Mutational analysis of a minibinder against an AraC family transcriptional regulator

A protein surface that mixes aliphatic and aromatic side chains with charged ones poses a chemical problem: a binder must cover the nonpolar parts without leaving polar groups buried and unpaired. Such a surface, on an AraC family transcriptional regulator, was the target of a 94-residue helical minibinder. All structures and binding outcomes here were computed, and none was tested by experiment.

Target sequence: MCHPAWRQALIAEQRLLDFARLRRVRDRIDREYARPLDVEALARDAGMPPGQLARHFRDAYGQSPYAFVTERRIEHAMALLRHGDHGPAELGRTVGCPSTAVFVARFTESAGMPPAEYRRRAAAEAAGLPWWPLPPRRRSAPSRIGEAPASTAGLA

Starting binder: SIDDEFSRLYQGLVEFLQENPDKDDTKDIVLFRIERILDELEEEDDDDPESSETKRLIIKMLARYFSEAMEVSEEDEFIELVKDFKNELRQLIE

The two are predicted to dock like this:
């Protein structure tokens, strides 16, 4: 029967090896998120199958490898929108998303608004202007402007 | 290669349906693989007409399922989505 101290030492050694493997994956994502990533290659870096990688990475970092890649891409896109002038297709390509539609969907989910609106808000904040367009609330009439809950031009 | 990426995607989906031990882990892997396939397909020119038609059908299918997967918040909806994807993919390959 193994002595309890030996079991603790084996557990601690395994945890150190697992941490080092997962850190290699995280560091690779931090360097390469703007290029296509291959989950099988990430799994090989970690020395474990892709399903185990996803579970252990989430346990260590609070989210899956794909969610981490996406977060890094969206953070990069947010920074570019605050400091540059990129259209959605160029922006998606720059941060590593292979499809403009996928990029816009992931950005909107993460930021709570589409990239164009995020840019407008960031520009207004930098200029010290209010940018919170409120949709009109009643409204009985204005289809021509769009039913969009009318919007004024609202701007912001 | 593109054929290798499709084989890995299909196998991952089959393994998900057979194991189903953690839906979030499998969803993560599937999303990586779909994204990579979309990236490769948009870069390739394809001269073989029959291969090109199958490839186009697979791109259309992948784009639809990826868009739907982004909207799904319930586990049973995701399981049904993967079942539908598996069946449709089988018909394209068979």
């Amino acid at each position: 029967m193994c002595h309890p101290a030996w079991r603790q030492a084996l557990i601690a050694e395994q945890r150190l090896l697992d941490f080092a493997r997962l850190r290699r994956v995280r560091d690779r994502i931090d360097r390469e998120y703007a290029r296509p990533l291959d989950v099988e290659a990430l799994a090989r870096d970690a020395g474990m199958p892709p399903g185990q990688l996803a579970r252990h990475f989430r346990d260590a970092y609070g989210q899956s490898p794909y969610a981490f890649v996406t977060e890094r891409r969206i953070e990069h896109a947010m920074a570019l929108l605050r400091h540059g002038d990129h259209g959605p297709a160029e922006l998606g390509r720059t941060v590593g998303c292979p499809s403009t539609a996928v990029f816009v969907a992931r950005f909107t989910e993460s930021a709570g608004m589409p990239p164009a609106e995020y840019r407008r808000r960031a520009a207004a904040e930098a200029a010290g202007l209010p940018w919170w367009p409120l949709p009109p609330r009643r409204r009985s009439a204005p289809s021509r402007i769009g039913e969009a809950p009318a919007s004024t031009a609202g701007l912001a | 290669s593109i054929d290798d990426e499709f084989s890995r995607l299909y196998q991952g989906l089959v393994e998900f349906l057979q194991e189903n031990p953690d839906k979030d882990d499998t969803k993560d892997i599937v999303l990586f693989r779909i994204e990579r396939i979309l990236d490769e397909l948009e870069e390739e020119d394809d001269d073989d007409p029959e291969s090109s038609e199958t490839k186009r059908l697979i791109i259309k299918m992948l784009a639809r399922y990826f868009s739907e997967a982004m909207e799904v918040s319930e586990e049973d909806e995701f399981i049904e989505l993967v079942k539908d994807f598996k069946n449709e993919l089988r018909q394209l390959i068979e």

The starting design could not be placed on the target with confidence. Each trial mutated the best binder so far, termed the parent.

(1) Asp25Thr/Phe32Tyr/Glu35Tyr came out behind the starting design in the prediction. These helix 2 mutations removed two carboxylates and added three hydroxyls. Neither design docked convincingly, so no contact could explain the difference, and the parent was kept.

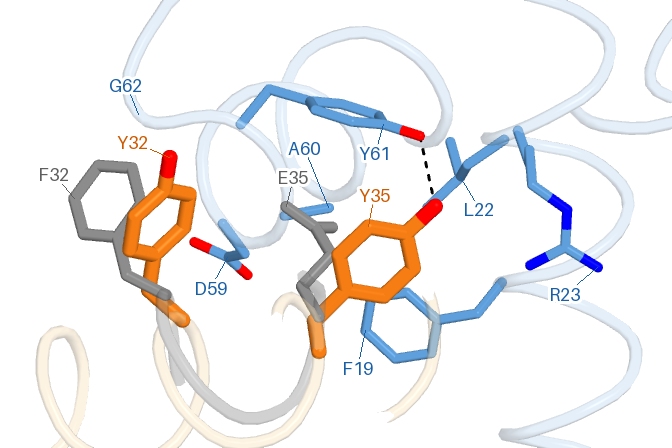
Phe32Tyr/Glu35Tyr, with the old binder laid onto the new pose near target Phe19, Arg23 and Tyr61; old side chains are gray, new ones orange and target residues blue. Here and below, any dashes link polar atoms that lie close in one sampled model; the text goes by what most predictions agree on, which may be fewer bonds.

(2) Ile29Val/Asp39Ser gave a predicted gain and became the parent. A credible complex now emerged, with binder Val29 against target Pro50 and binder Ser39 against target Pro36, both from helix 2. A shorter branched side chain and an uncharged one may have fitted these prolines more easily, although their contributions were not separated.

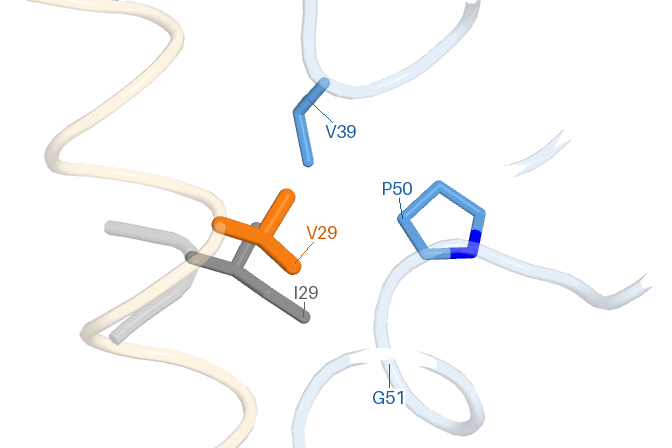
Ile29Val beside target Val39, Pro50 and Gly51.

(3) With Arg33Asn/Glu35Gln/Glu71Asp, the design fell far behind in the prediction and lost its defined pose. In the parent, binder Arg33 formed a salt bridge with target Glu40. Binder Glu35 formed another with target Arg73, hydrogen-bonded to target Tyr66 and lay against target Pro36 and Pro98. Neutral amides cannot sustain either ion pair, a likelier cause than the shortening of binder Glu71, which only grazed target Arg106 from helix 3.

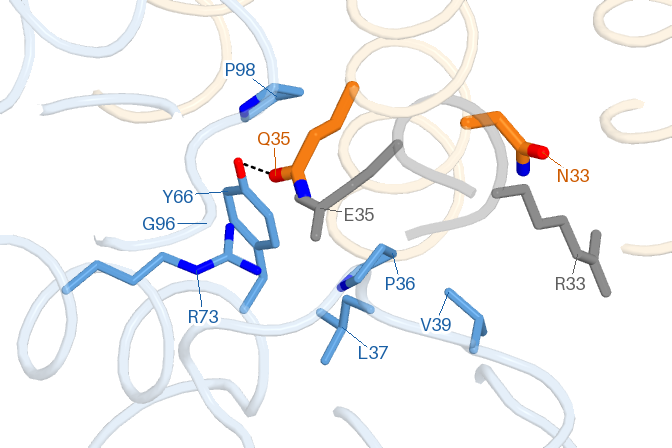
Arg33Asn/Glu35Gln with target Pro36, Tyr66, Arg73 and Pro98.

(4) Phe32Ala/Glu35His brought a large predicted loss, with no reliable docking. Binder Phe32 had occupied a hydrophobic pocket formed by target Leu37, Val39, Leu42, Pro65, Tyr66 and Val69, which a methyl group could scarcely fill. Histidine also lacked the negative charge that had paired with target Arg73. Either defect might have sufficed.

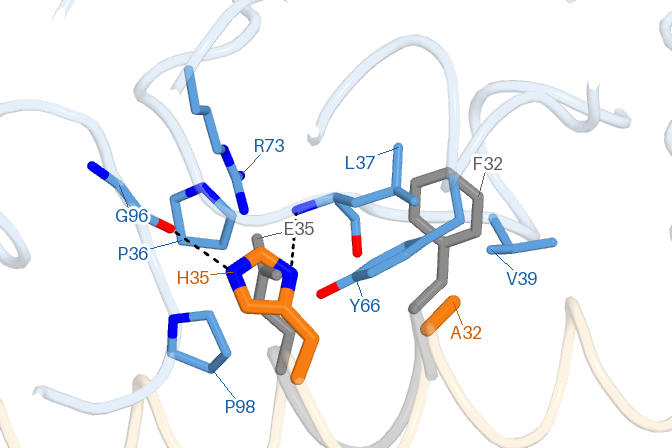
Phe32Ala/Glu35His with target Leu37, Val39, Tyr66 and Arg73.

(5) Glu35Asp/Arg36Ser/Glu71Arg also came out far behind in the prediction, and its placement was uncertain. Aspartate kept the charge at binder position 35 but may have been too short to reach both Tyr66 and Arg73 of the target. Serine removed the salt bridge between binder Arg36 and target Asp38, while binder Arg71 put a positive charge where the parent had approached target Arg106. The three effects could not be disentangled.

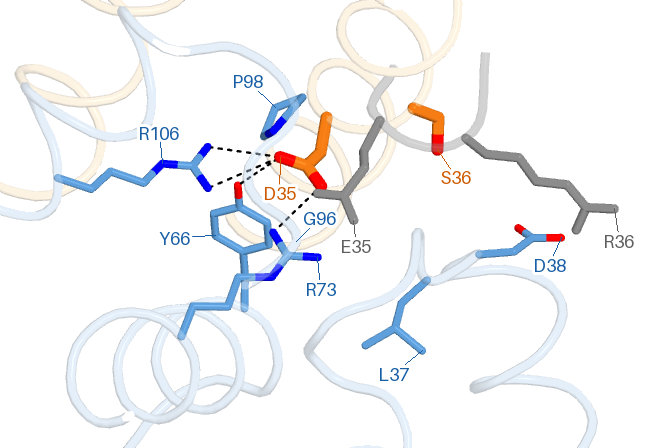
Glu35Asp/Arg36Ser with target Asp38, Tyr66 and Arg73.

(6) A large predicted loss followed the single mutation Asp28Glu. From helix 2, binder Asp28 had rested against target Ala54, Ser64 and Tyr66, hydrogen-bonding to Ser64 and to the backbone of Tyr66. One extra methylene left no dependable pose despite the conserved charge, suggesting that these bonds required a precisely placed carboxylate.

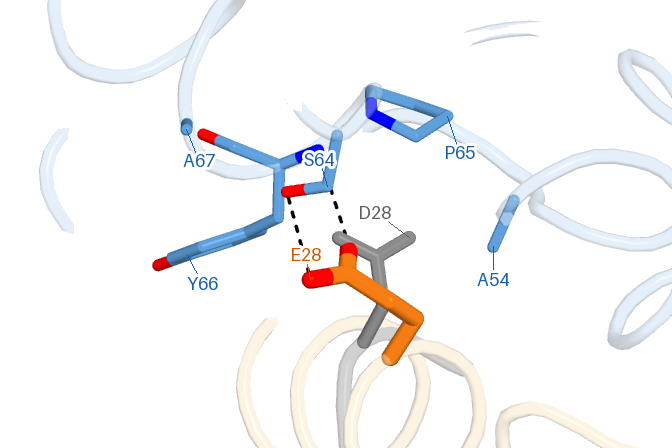
Asp28Glu beside target Ala54, Ser64 and Tyr66.

(7) Asp28Asn/Arg36Ser put the design far behind its parent in the prediction, without a settled binding mode. Asparagine matches aspartate in length but exchanges an acceptor oxygen for a donor group, which may have suited target Ser64 and the Tyr66 backbone less well. The salt bridge to target Asp38 was removed too, so the loss could not be assigned to binder position 28 alone.

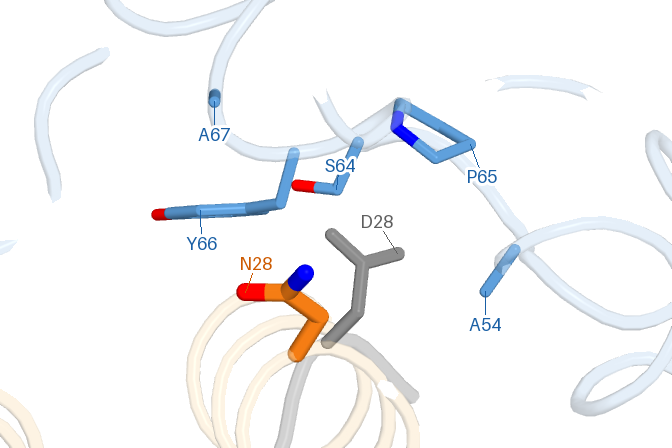
Asp28Asn laid onto the parent's pose, near target Ser64, Pro65 and Tyr66.

(8) Ser67Ile came out about level in the prediction and was not carried forward. On helix 3, binder Ser67 had only brushed target Ser99 and Val102, whereas isoleucine packed against target Ala101 and Val102. The nonpolar patch accommodated the larger side chain, but the added contact brought no evident advantage.

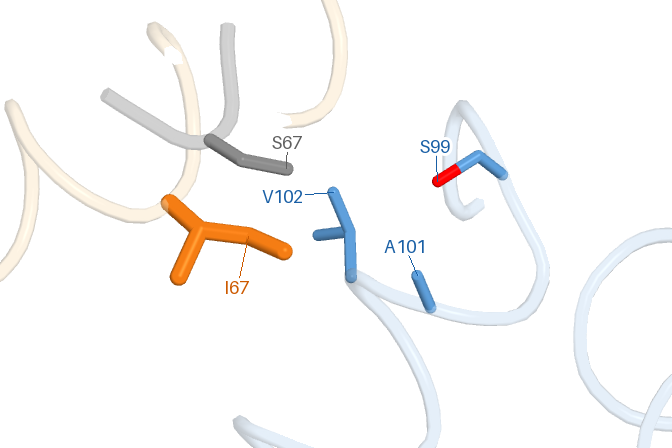
Ser67Ile beside target Ser99, Ala101 and Val102.

(9) For Glu35Leu/Leu38Met/Met70Tyr, the predicted loss was large and no trustworthy complex remained. Leucine could make neither of the polar bonds from binder Glu35 to target Tyr66 and Arg73. The other mutations may have disturbed packing, since binder Leu38 had lain against target Pro98, and binder Met70, on helix 3, against target Val102 and Arg106.

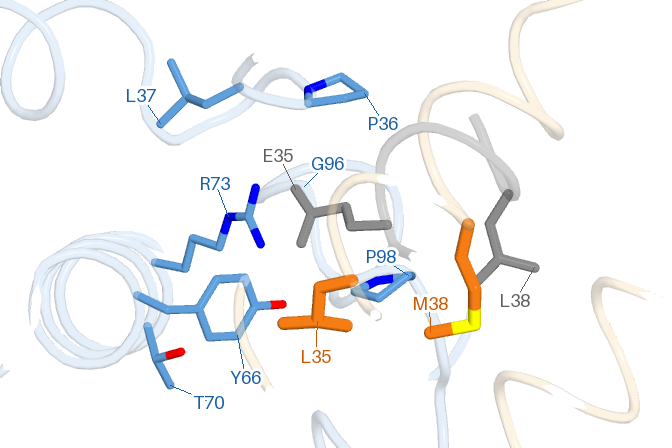
Glu35Leu/Leu38Met laid onto the parent's pose, near target Tyr66, Arg73 and Pro98.

(10) Asp28Met finished far behind in the prediction and could not be positioned reliably. A long, nonpolar thioether offered no good substitute for the carboxylate's hydrogen bonds to target Ser64 and the Tyr66 backbone. Together with the glutamate and asparagine variants, this suggested a need for both the length and the chemistry of aspartate.

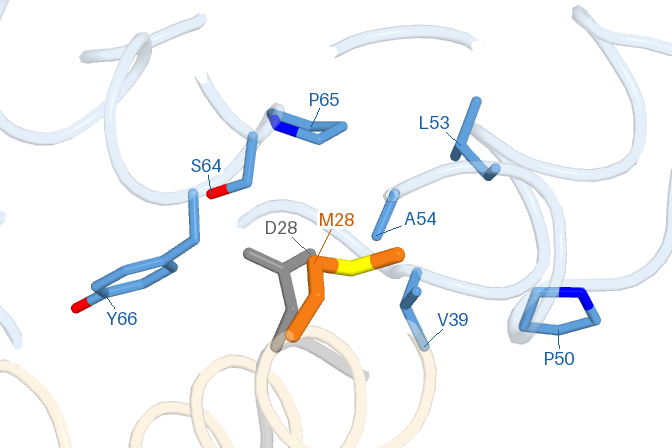
Asp28Met with target Ala54, Ser64, Pro65 and Tyr66.

(11) Phe32Tyr/Phe66Lys produced a large predicted loss, leaving the pose unresolved. Tyrosine at binder position 32 would have carried a hydroxyl into the hydrophobic pocket. On helix 3, lysine replaced a ring that had packed against target Tyr66, Pro98 and Val102. Each mutation plausibly weakened a nonpolar contact, but neither was tested alone.

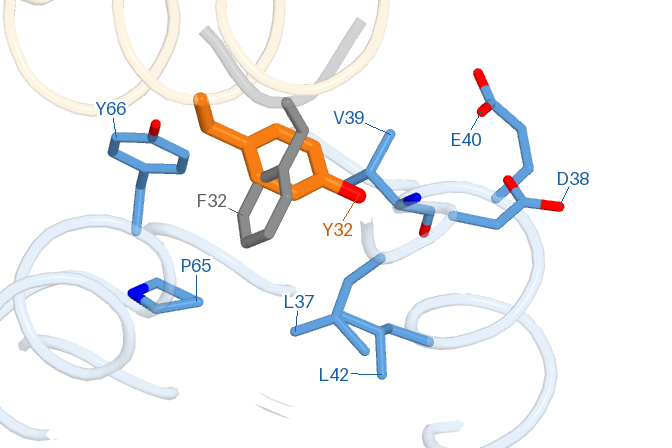
Phe32Tyr laid onto the parent's pose, among target Leu37, Val39, Leu42 and Pro65.

(12) Ser39Pro left the design far behind in the prediction, again without a credible complex. Binder Ser39 had contacted only target Pro36. Because proline lacks a backbone amide hydrogen, distortion of helix 2, which carried much of the interface, seemed a likelier explanation than the loss of that contact.

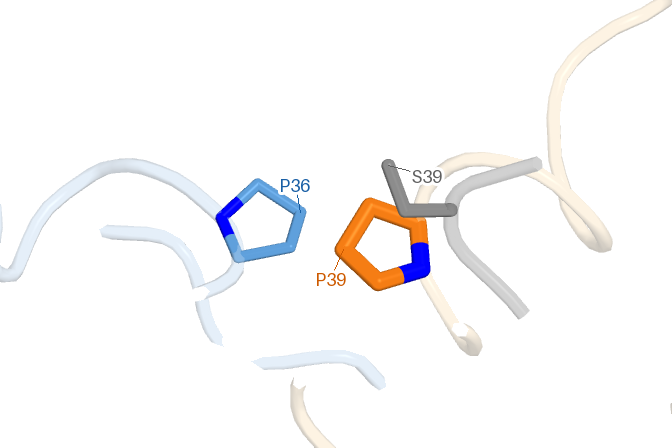
Ser39Pro laid onto the parent's pose, beside target Pro36.

(13) Phe66His came out ahead in the prediction and replaced the parent from trial 2. Binder His66 retained the packing against target Tyr66, Pro98 and Val102 and added a hydrogen bond to Tyr66. The imidazole apparently suited this spot by combining a flat ring with a polar nitrogen.

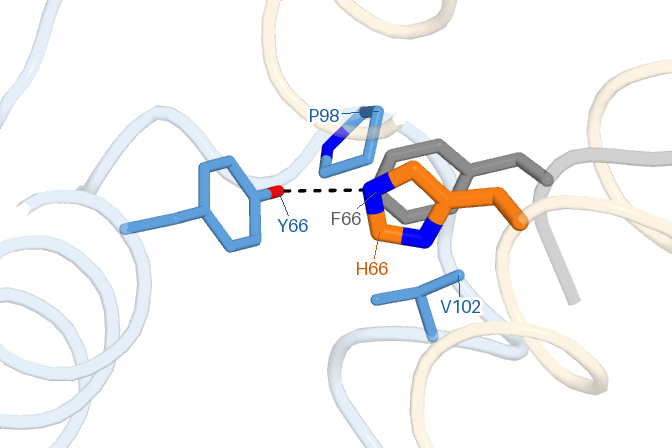
Phe66His beside target Tyr66, Pro98 and Val102.

(14) Phe16Tyr yielded a large predicted gain and was adopted as the parent. Neither residue at this helix 1 position made persistent contact with the target. Elsewhere, binder Glu35 gained packing against target Pro36 and lost it against Pro98, while binder Asp25 lost contact with target Gly51. These small shifts did not explain the gain, which may have arisen within the binder's own fold.

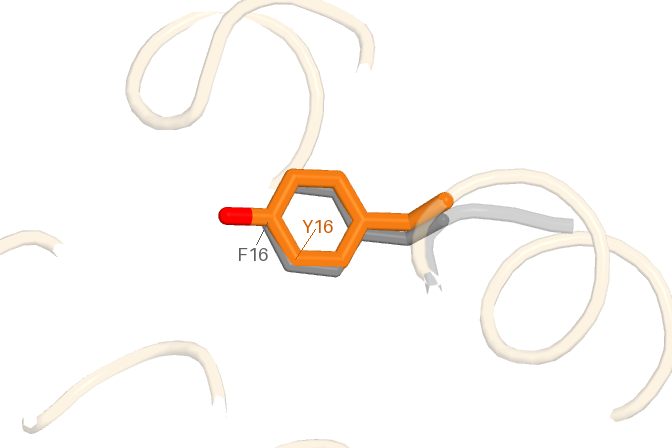
Phe16Tyr, with no target residue near enough to be drawn.

(15) Asn20Pro/Leu31Phe/Ser67Ile came out ahead in the prediction and was retained. Binder position 20, in a loop, had no lasting target contact before or after. On helix 2, binder Phe31 kept leucine's contact with target Tyr66 and also reached target Arg106. Binder Ile67 covered target Ala101, Val102 and Ala105, where serine had only skimmed Val102. Binder His66 switched its hydrogen bond from target Tyr66 to Arg106 and left target Pro98, which binder Glu35 and Leu38 now contacted, and binder Met70 lost touch with target Tyr66. Broader packing may have helped, but no mutation could be credited individually, particularly as Ser67Ile alone had been neutral in an earlier parent.

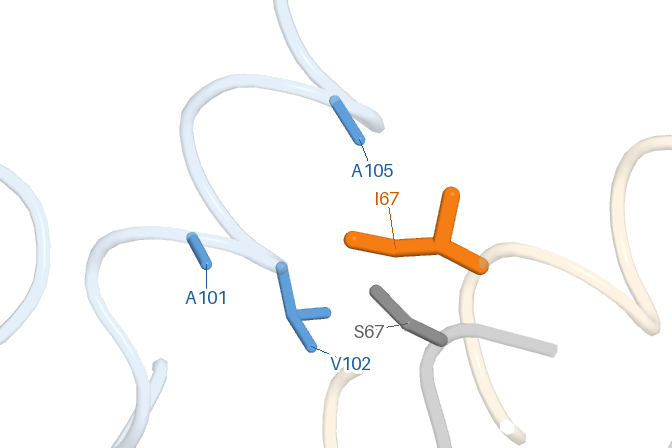
Ser67Ile beside target Ala101, Val102 and Ala105.

This last design was the best overall, far ahead of the start in the prediction and with a confidently modelled interface. It carried Phe16Tyr/Asn20Pro/Ile29Val/Leu31Phe/Asp39Ser/Phe66His/Ser67Ile.

Final binder: SIDDEFSRLYQGLVEYLQEPPDKDDTKDVVFFRIERILSELEEEDDDDPESSETKRLIIKMLARYHIEAMEVSEEDEFIELVKDFKNELRQLIE

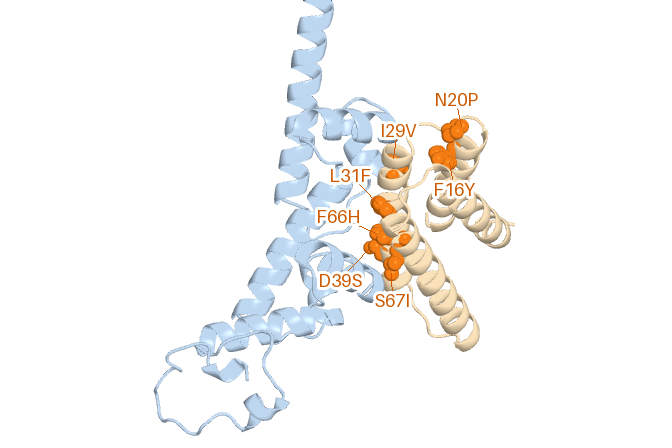
The final complex, with the target pale blue, the binder pale orange and side chains differing from the start as orange spheres.

The predictions favored an interface built on binder helix 2, with Phe32 filling the target's hydrophobic pocket, Asp28 bonding to target Ser64 and the Tyr66 backbone, and Glu35 bridging target Tyr66 and Arg73. Around this core, the best model paired binder Arg33 with target Glu40 and binder Asp25 with target Arg58, and set the compact binder residues Val29 and Ser39 against target prolines. Histidine was preferred to phenylalanine at binder position 66, and tyrosine to phenylalanine at 16, away from the interface. Nonpolar binder residues at 31, 67 and 70 extended the surface toward target Ala105 and Arg106, though their individual value was not established. The predictions argued against replacing binder Asp28 or placing proline at 39. They also disfavored changing binder Phe32 or Glu35 and removing the arginines at 33 and 36, on the less direct evidence of combined mutations.